# Antibody Fv substitutions against a HicB-like antitoxin

The target was the HicB-like antitoxin of toxin-antitoxin system domain-containing protein from Eubacteriales.

Target sequence: MSLKEYMELPYSMSIIPDTVEGGFTVIFPELPGCMTCGDTIEEAVEMAMDAKKCWLEDAIEMGKKIPLP

Starting Fv, with each chain numbered sequentially: VH: QVQLQQSGAELVRPGTSVKISCKASGYLFQYIIYGWVKQRPGHGLEWIGDIYPKSGVTNYNEKFKGKATLTADTSSSTAYMQLSSLTSEDSAVYFCATVSNAKDYWGQGTTLTVSS VL: DIQMTQSSSSFSVSLGDRTTITCKASEDISNKLAWFQQKPGNAPRLLISGASTLRTGVPSRFSGSGSGKDYTLSITSLQTEDVATYYCQQVHTEDSTFGGGTKLEIK

Backbone model:
């Protein structure tokens, strides 16, 4: 399965306000360690999509088993 | 912000086991990968393995398979590393750390001394 | 296992100067390389991932480059707080390994 095909799969995204430091944390619970943060929801989600792509690229290159949604 | 508080220094005899804890503060414990690193003078850093608490999935450096066992307890927000069949080669400082695309956080280290 | 070699164990460098720290892998690691800083008495800190991606909160005077087997960490305009030991780590294989470290001192 290609990077493009994985990017089209419906992986969950959780957006969590950081009430201590401000801003937002975005995680992909199905992709271990794939998370980012940002000052606004829009920024955090944009950075999260880039992180998802990088996470999947690395996993494909390493031949790691990639969880399905 | 995540803070990692490790259990205190250990002085133990060869052939025994020890369990080092790494308590995380924060609300995202189960969604964060916790890694473990060994540091000895003259030997630098060695990656031991990591755990993802939500799934329980672990990855181990082959060198530490059979030596280290990683577990996590979501109810106490604590990751654990058990080291078995201790020898003097296991004397080191051990760190837990978060592994993610975001900022890394590290525990303060736990000094293990194995002596007869 | 992939061996990571940092050829210099220590440097002395003047404040404000540029320095580079090198790291050589025993085989191609496809830019799957991290750089860590560790100050005396402290835990390590991730500076760079993916050979060249600067982590959040790391000063822009740090940069990473390289490919294949050969990688460098560059520090421009060296500051007093940069006194530390620097480690490279390959994350290309599950049996991840670190270099031996390079201690940076200010003269």
């Amino acid at each position: 399965m290609s990077l493009k095909e994985y990017m089209e799969l419906p992986y969950s995204m959780s957006i969590i306000p950081d009430t201590v430091e401000g801003g937002f944390t975005v995680i992909f619970p199905e992709l271990p360690g794939c998370m980012t943060c940002g000052d606004t929801i829009e920024e955090a989600v944009e950075m999260a999509m880039d992180a998802k792509k990088c996470w999947l690229e690395d996993a494909i290159e390493m031949g790691k088993k990639i969880p399905l949604p | 912000q995540v803070q990692l508080q490790q259990s205190g220094a250990e002085l133990v005899r060869p052939g025994t086991s020890v369990k080092i804890s790494c308590k995380a503060s924060g609300y995202l414990f189960q969604y964060i990968i916790y890694g473990w690193v060994k540091q000895r003078p003259g030997h630098g850093l060695e990656w031991i393995g990591d755990i993802y608490p939500k799934s329980g999935v672990t990855n181990y450096n082959e060198k530490f398979k059979g030596k280290a066992t990683l577990t996590a307890d979501t109810s106490s927000s604590t990751a654990y590393m058990q080291l078995s069949s201790l020898t003097s080669e296991d004397s080191a400082v051990y760190f837990c750390a978060t592994v993610s695309n975001a900022k890394d956080y590290w525990g303060q280290g736990t000094t293990l001394t194995v002596s007869s | 296992d992939i061996q990571m070699t940092q050829s210099s164990s220590s440097f002395s460098v003047s404040l404000g100067d540029r320095t580079t720290i090198t790291c050589k892998a025993s085989e191609d690691i496809s830019n799957k390389l991290a750089w860590f800083q560790q100050k005396p008495g402290n835990a390590p800190r991730l500076l760079i991932s993916g050979a060249s991606t600067l982590r959040t909160g790391v000063p822009s005077r740090f940069s990473g480059s390289g490919s294949g087997k050969d990688y460098t960490l560059s520090i421009t305009s060296l500051q007093t707080e940069d006194v530390a030991t620097y480690y490279c780590q390959q994350v290309h294989t599950e049996d991840s390994t670190f270099g031996g470290g390079t201690k940076l001192e200010i003269k």

All structures and outcomes described here were computed, and none was measured experimentally.

## 1. VH L28V and VH I33Q

Both substitutions fell in CDR-H1, where L28 rested against target strand residues I16 and T25, and I33 against target loop residues P32 and G33. The mutant scored below the starting design. It could not be placed reliably on the target, although shortening one hydrophobic side chain and making the other polar could each have weakened packing.

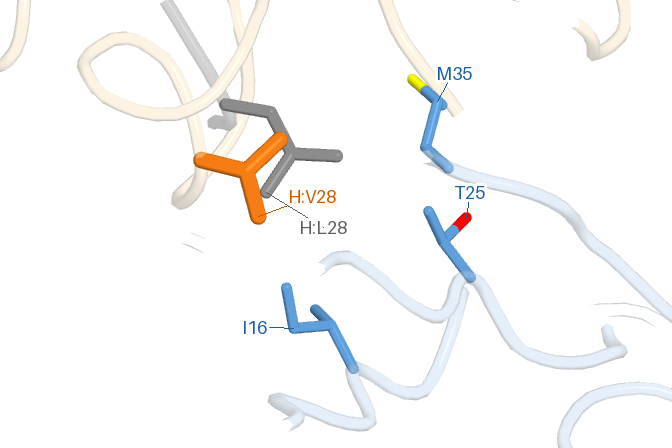
VH L28V near target I16, T25 and M35, with the old side chain gray, the new one orange and target residues blue. Here and below, any dashes link polar atoms that lie close in one sampled model; only those that persist from model to model count as bonds in the text.

## 2. VH I33G and VH Y52L

VH I33 contacted target P32 and G33, while Y52 in CDR-H2 lay against target P32 and hydrogen-bonded to the P29 backbone. The result was a predicted loss, with an uncertain binding mode. Glycine has no side chain to pack and leucine no hydroxyl to donate, so either change may have loosened the hold on this loop.

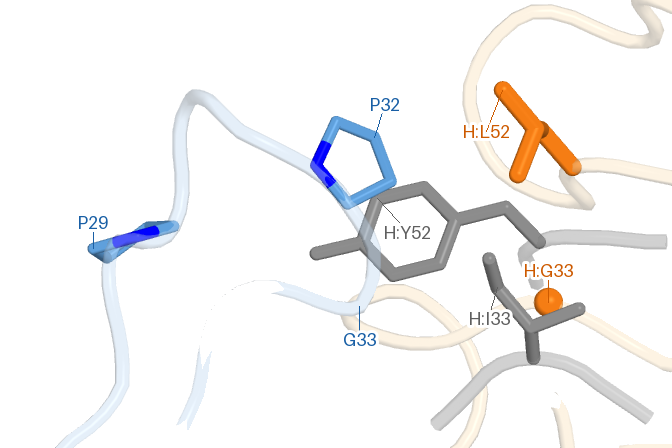
VH Y52L and I33G beside target P29, P32 and G33.

## 3. VH Y52M and VH N101L

This mutant replaced VH Y52, the partner of target P29 and P32, along with N101 in CDR-H3, which touched target A51 and shared a backbone hydrogen bond with G33. Predicted affinity decreased, and no dependable pose emerged. Methionine cannot reproduce the tyrosine hydrogen bond; leucine retains the backbone groups of N101 but may have suited its surroundings less well.

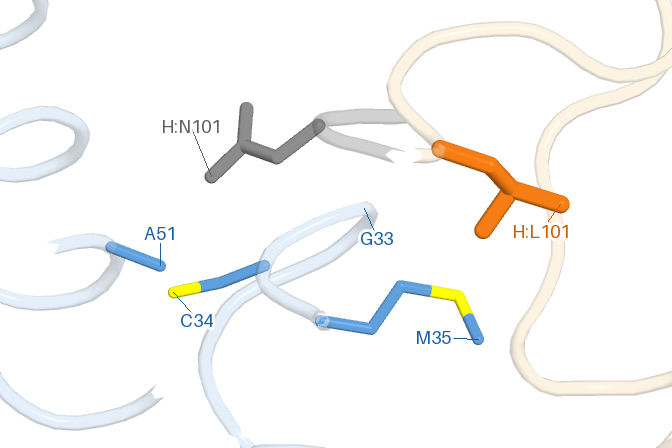
VH N101L with target G33, C34, M35 and A51.

## 4. VH Y31G and VH I33L

In CDR-H1, Y31 covered target I27 and P29, and I33 met target P32 and G33. The mutant underperformed the starting design in silico, and its contacts were unresolved. Removing the aromatic ring probably cost packing surface and made the CDR more flexible, though the altered branching at position 33 may also have mattered.

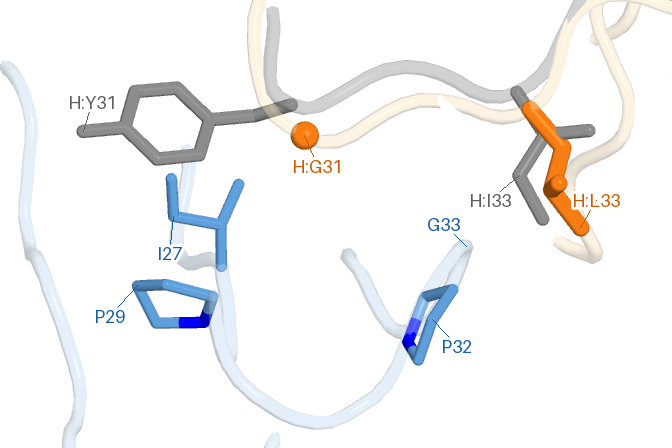
VH Y31G and I33L, overlaid on the earlier design's pose, with target I27, P29, P32 and G33.

## 5. VH L28R and VH Y52F

VH L28 sat against target I16 and T25, and VH Y52 engaged target P29 and P32. This pair came out behind in the prediction, without a well-defined complex. Arginine brought charge to a largely nonpolar contact, while phenylalanine lacked the hydroxyl needed to bond with the target backbone; either could explain the loss.

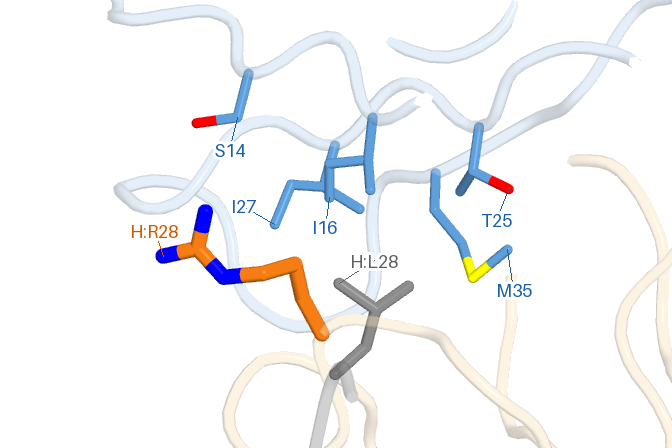
VH L28R near target S14, I16, T25, I27 and M35.

## 6. VH Y27M and VH I33P

These CDR-H1 substitutions replaced Y27, which leaned on target I16, and I33, which contacted target P32 and G33. The mutant scored below the starting design, and its position on the target was doubtful. Proline may have distorted the CDR backbone, and methionine offered no flat ring to the target strand.

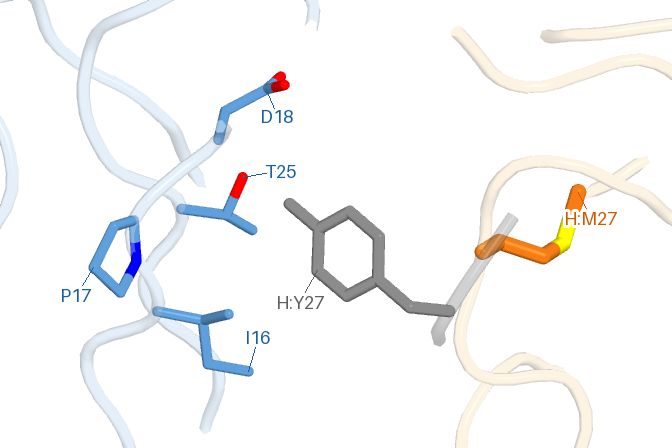
VH Y27M, overlaid on the earlier design's pose, with target I16, P17, D18 and T25.

## 7. VH Y52F and VH K54I

In CDR-H2, Y52 bonded to the target P29 backbone and touched P32, whereas K54 only grazed P29. Predicted affinity fell, and no trustworthy pose was obtained. A second loss involving Y52F was consistent with a role for the hydroxyl, but did not isolate it.

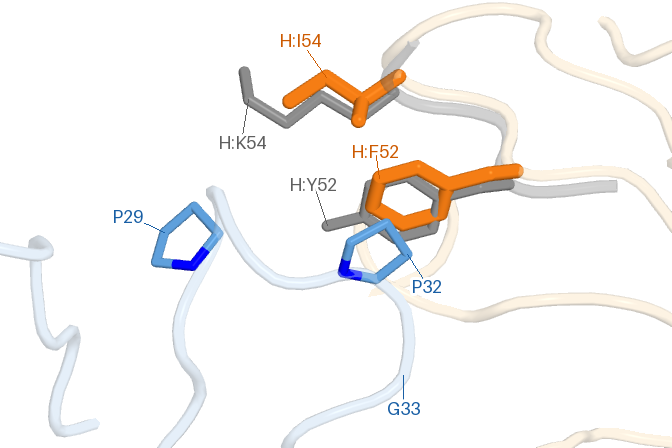
VH Y52F and K54I beside target P29, P32 and G33.

## 8. VH L28R and VH Y52H

The substitutions again involved VH L28, next to target I16 and T25, and VH Y52, next to target P29 and P32. A predicted loss followed, with the interface unresolved. Histidine can donate a hydrogen bond but may have been too short to reach the target backbone, and the arginine remained an alternative explanation.

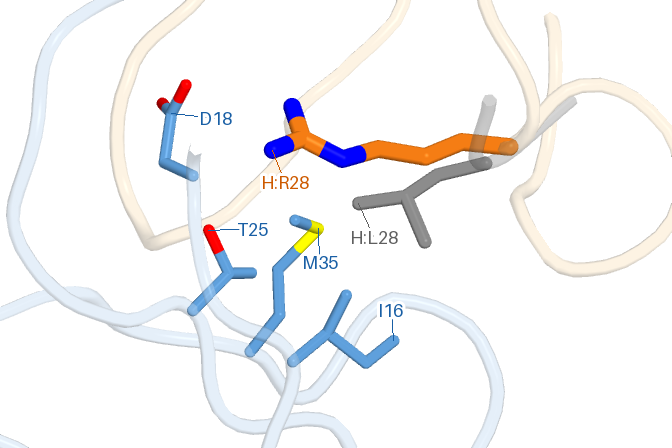
VH L28R, overlaid on the earlier design's pose, with target I16, D18, T25 and M35.

## 9. VH Y27I and VL H92V

VH Y27 contacted target I16, while VL H92 in CDR-L3 made only marginal contact with target M62. The mutant underperformed in silico, leaving the starting design as the best so far. Its pose was unreliable, but the result, like that of mutant 6, was compatible with a preference for tyrosine at VH 27.

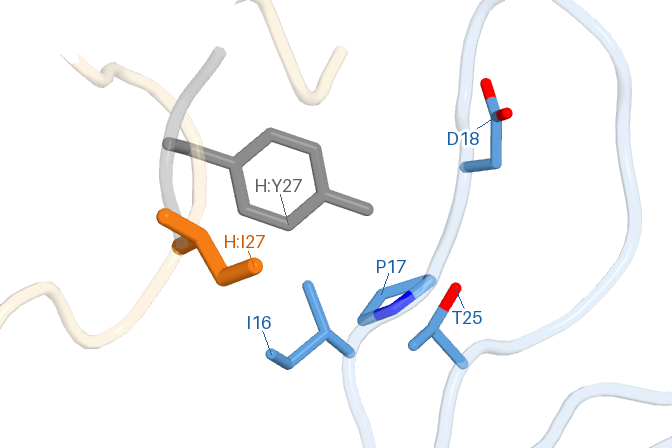
VH Y27I near target I16, P17, D18 and T25.

## 10. VH A102L

A102 in CDR-H3 scarcely reached target strand residue M35. This single substitution gave a predicted gain and became the best design so far. Leucine settled against M35, probably burying nonpolar surface that alanine had left exposed. VH Y52 also gained packing against target P29, while VH Q1 lost its contact with target E21.

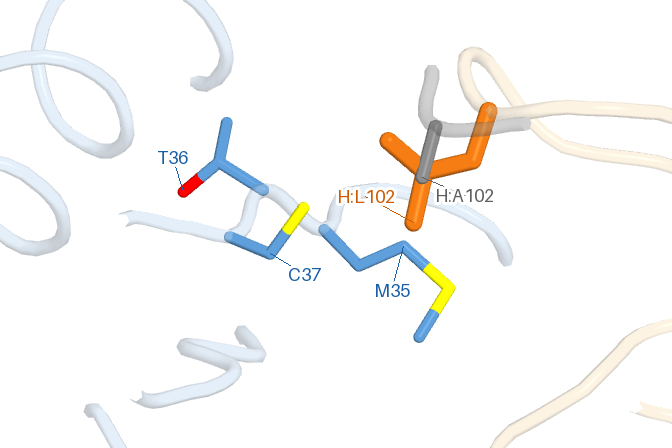
VH A102L with target M35, T36 and C37.

## 11. VH I33F

The substitution, made on the A102L background, replaced the CDR-H1 isoleucine that contacted target P32 and G33. Predicted affinity dropped sharply, and the mutant could not be docked convincingly. Because nothing else changed, the loss was attributable to position 33, where the ring was probably too bulky for a close fit against the target loop.

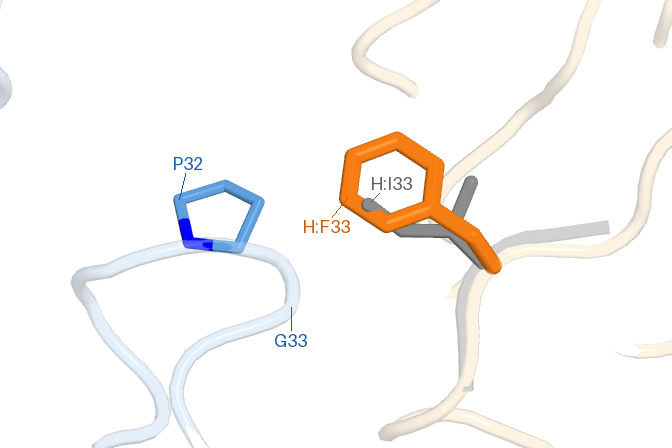
VH I33F beside target P32 and G33.

## 12. VH I32L and VH I33S

In CDR-H1, I32 brushed target M35 and I33 rested on target P32 and G33. The mutant came out behind the best design so far in the prediction. L32 made fuller contact with M35, and a backbone hydrogen bond appeared between VH N101 and target G33. However, S33 kept only a faint contact with P32, and VH L28 left target I16. The lost hydrophobic packing plausibly outweighed the additions.

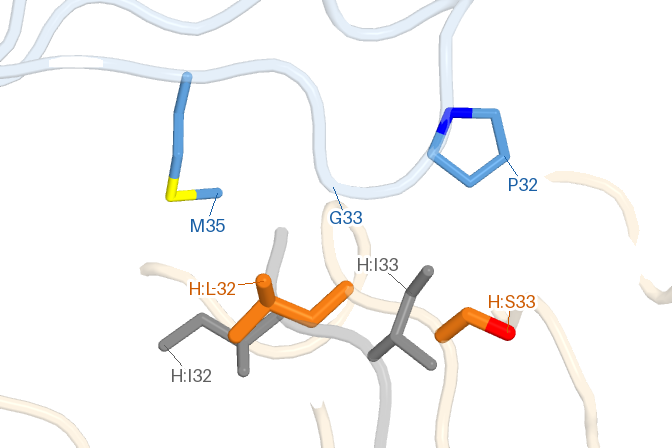
VH I33S and I32L with target P32, G33 and M35.

## 13. VH I33Y and VL H92M

VH I33 lay against target P32 and G33, and VL H92 was at the fringe of target M62. The mutant scored far below the best design so far and had no credible pose. The resemblance to I33F suggested crowding by the ring, although a contribution from H92M could not be excluded.

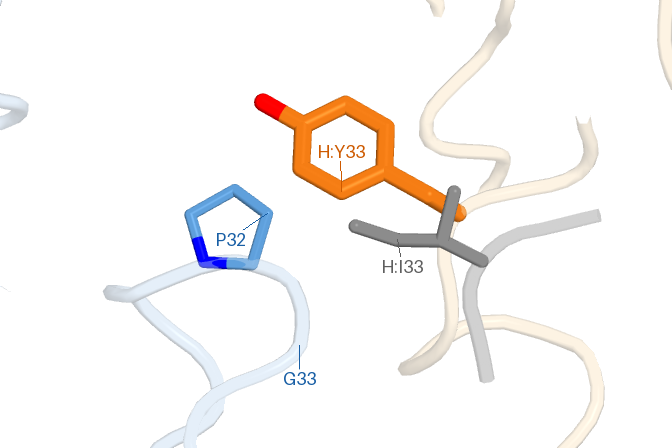
VH I33Y beside target P32 and G33.

## 14. VH I32F and VH S100M

Both original residues faced target M35, with I32 in CDR-H1 touching it lightly and S100 in CDR-H3 lying against it. The mutant outperformed the best design so far in silico, and both substitutions were retained.

F32 contacted target G33 and M35, and M100 contacted M35. The pose shifted: VH Y31 and N101 gained backbone hydrogen bonds with target G33, and VH L102 moved from target M35 to helix residue C54. VH I33 lost contact with target G33, and VH Y52 lost its packing against P29. Fuller hydrophobic coverage of M35 and better backbone pairing probably underlay the gain, which could not be assigned to either substitution alone.

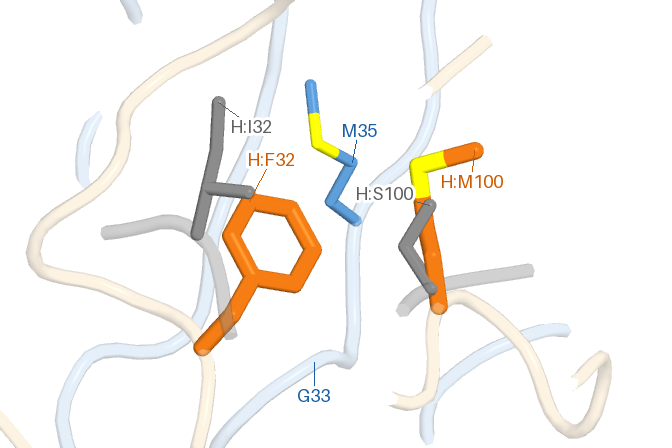
VH S100M and I32F with target G33 and M35.

## 15. VH V99D and VL V91T

VH V99 in CDR-H3 only skimmed target G33, while VL V91 in CDR-L3 contacted target helix residue M62. Predicted affinity increased, making this mutant the best design so far. D99 remained peripheral, whereas T91 kept the M62 packing and added a hydrogen bond to its backbone. Threonine, similar in shape to valine but bearing a hydroxyl, was the likelier contributor, although it was not tested alone.

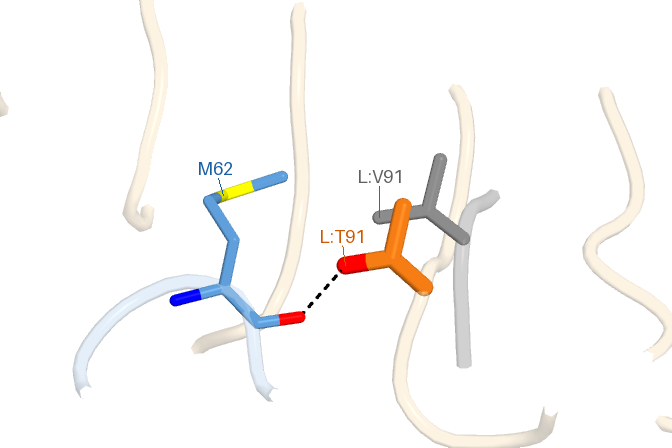
VL V91T beside target M62.

## 16. VH Y52L and VL S49Q

VH Y52 now packed against target P29 and P32 and still bonded to the P29 backbone; VL framework residue S49 touched target M62. The pair produced a large predicted loss and was not kept. Q49 hydrogen-bonded to target D58 and E61 and contacted D58 and M62, but L52 retained only P32. Losing the P29 interactions probably dominated, in line with the other Y52 mutants, though the glutamine may have carried a cost of its own.

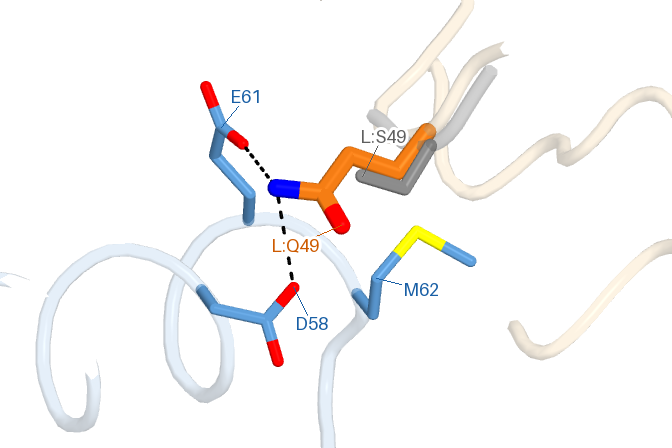
VL S49Q with target D58, E61 and M62.

## 17. VH K54Y and VL R55K

VH K54 in CDR-H2 had no persistent target contact, and VL R55 in CDR-L2 formed a salt bridge with target D58. The mutant came out ahead in the prediction and became the best design so far. Y54 lay against target P29, while K55 preserved the salt bridge. Aromatic rings pack well against proline, making the tyrosine a plausible, though not isolated, source of the gain.

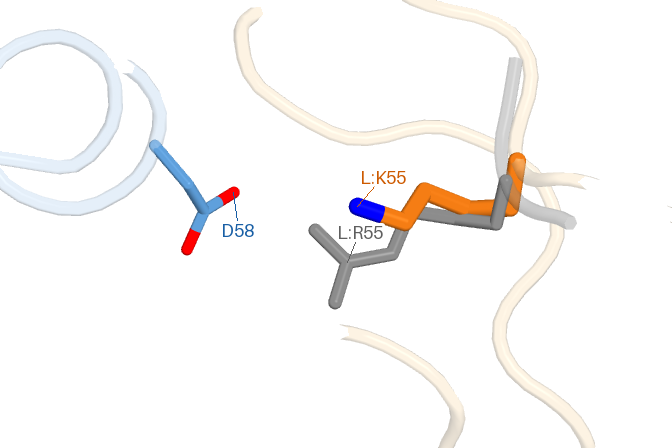
VL R55K beside target D58.

## 18. VH Y54K and VH L102A

These substitutions restored two starting residues, replacing VH Y54, which contacted target P29, and VH L102, which contacted target C54 and D58. The mutant scored below the best design so far. K54 found no stable partner, A102 kept only D58, and VH Y52 lost its packing against P29. The result supported the inferred value of larger packing residues at these sites without separating their effects.

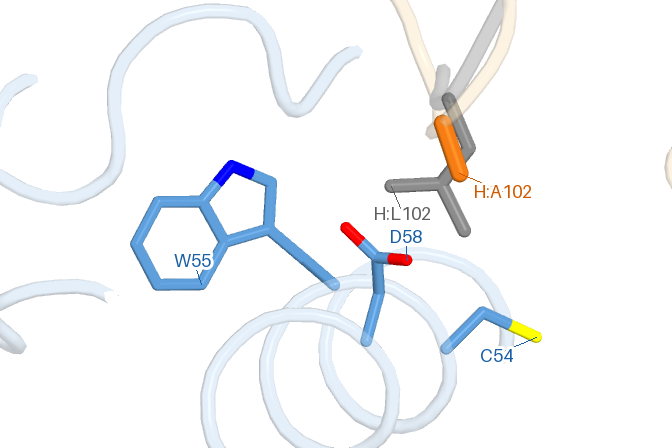
VH L102A with target C54, W55 and D58.

## Final design and target preferences

Mutant 17 was the best design overall, scoring far above the start with a confidently predicted interface. It carried VH I32F, K54Y, V99D, S100M and A102L, together with VL R55K and V91T.

Final sequence: VH: QVQLQQSGAELVRPGTSVKISCKASGYLFQYFIYGWVKQRPGHGLEWIGDIYPYSGVTNYNEKFKGKATLTADTSSSTAYMQLSSLTSEDSAVYFCATDMNLKDYWGQGTTLTVSS VL: DIQMTQSSSSFSVSLGDRTTITCKASEDISNKLAWFQQKPGNAPRLLISGASTLKTGVPSRFSGSGSGKDYTLSITSLQTEDVATYYCQQTHTEDSTFGGGTKLEIK

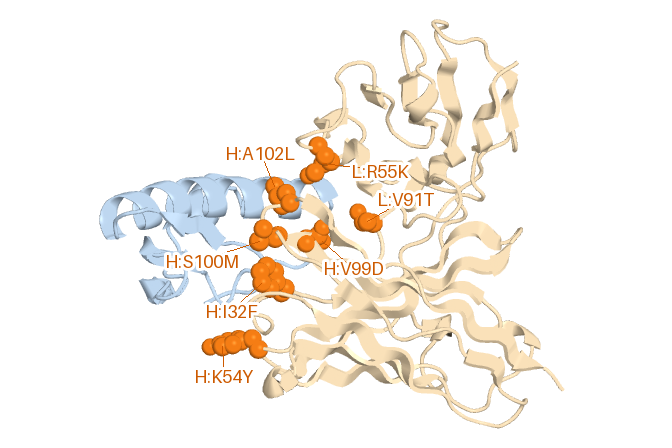
The whole final complex, with the target pale blue, the binder pale orange and side chains that differ from the start shown as orange spheres.

The predictions favored close coverage of the target loop from P29 to G33. VH Y31, Y52 and Y54 surrounded P29 with aromatic rings, Y52 bonded to its backbone, and VH I33 fitted against P32. The backbones of VH Y31 and N101 paired with target G33.

On the target strands, large hydrophobic residues were favored at VH 32 and 100, where phenylalanine and methionine covered M35. VH N101 hydrogen-bonded to the M35 backbone, VH L28 contacted target I16, and VH Y27 hydrogen-bonded to target T25.

The target helix was best matched by mixed chemistry: leucine at VH 102 against C54 and D58, a positive charge at VL 55 for D58, and small hydroxyl-bearing residues at VL 49 and 53 for E61 and at VL 91 for the M62 backbone.

The predictions most clearly disfavored an aromatic ring at VH 33, and no other replacement tried there came out ahead. Every mutant that replaced VH Y52 also lost, as did those altering VH Y27, L28, Y31 or N101, although all of these carried a second substitution. Overall, the predictions favored keeping these anchors and adding packing or a hydrogen bond at neighboring, underused positions.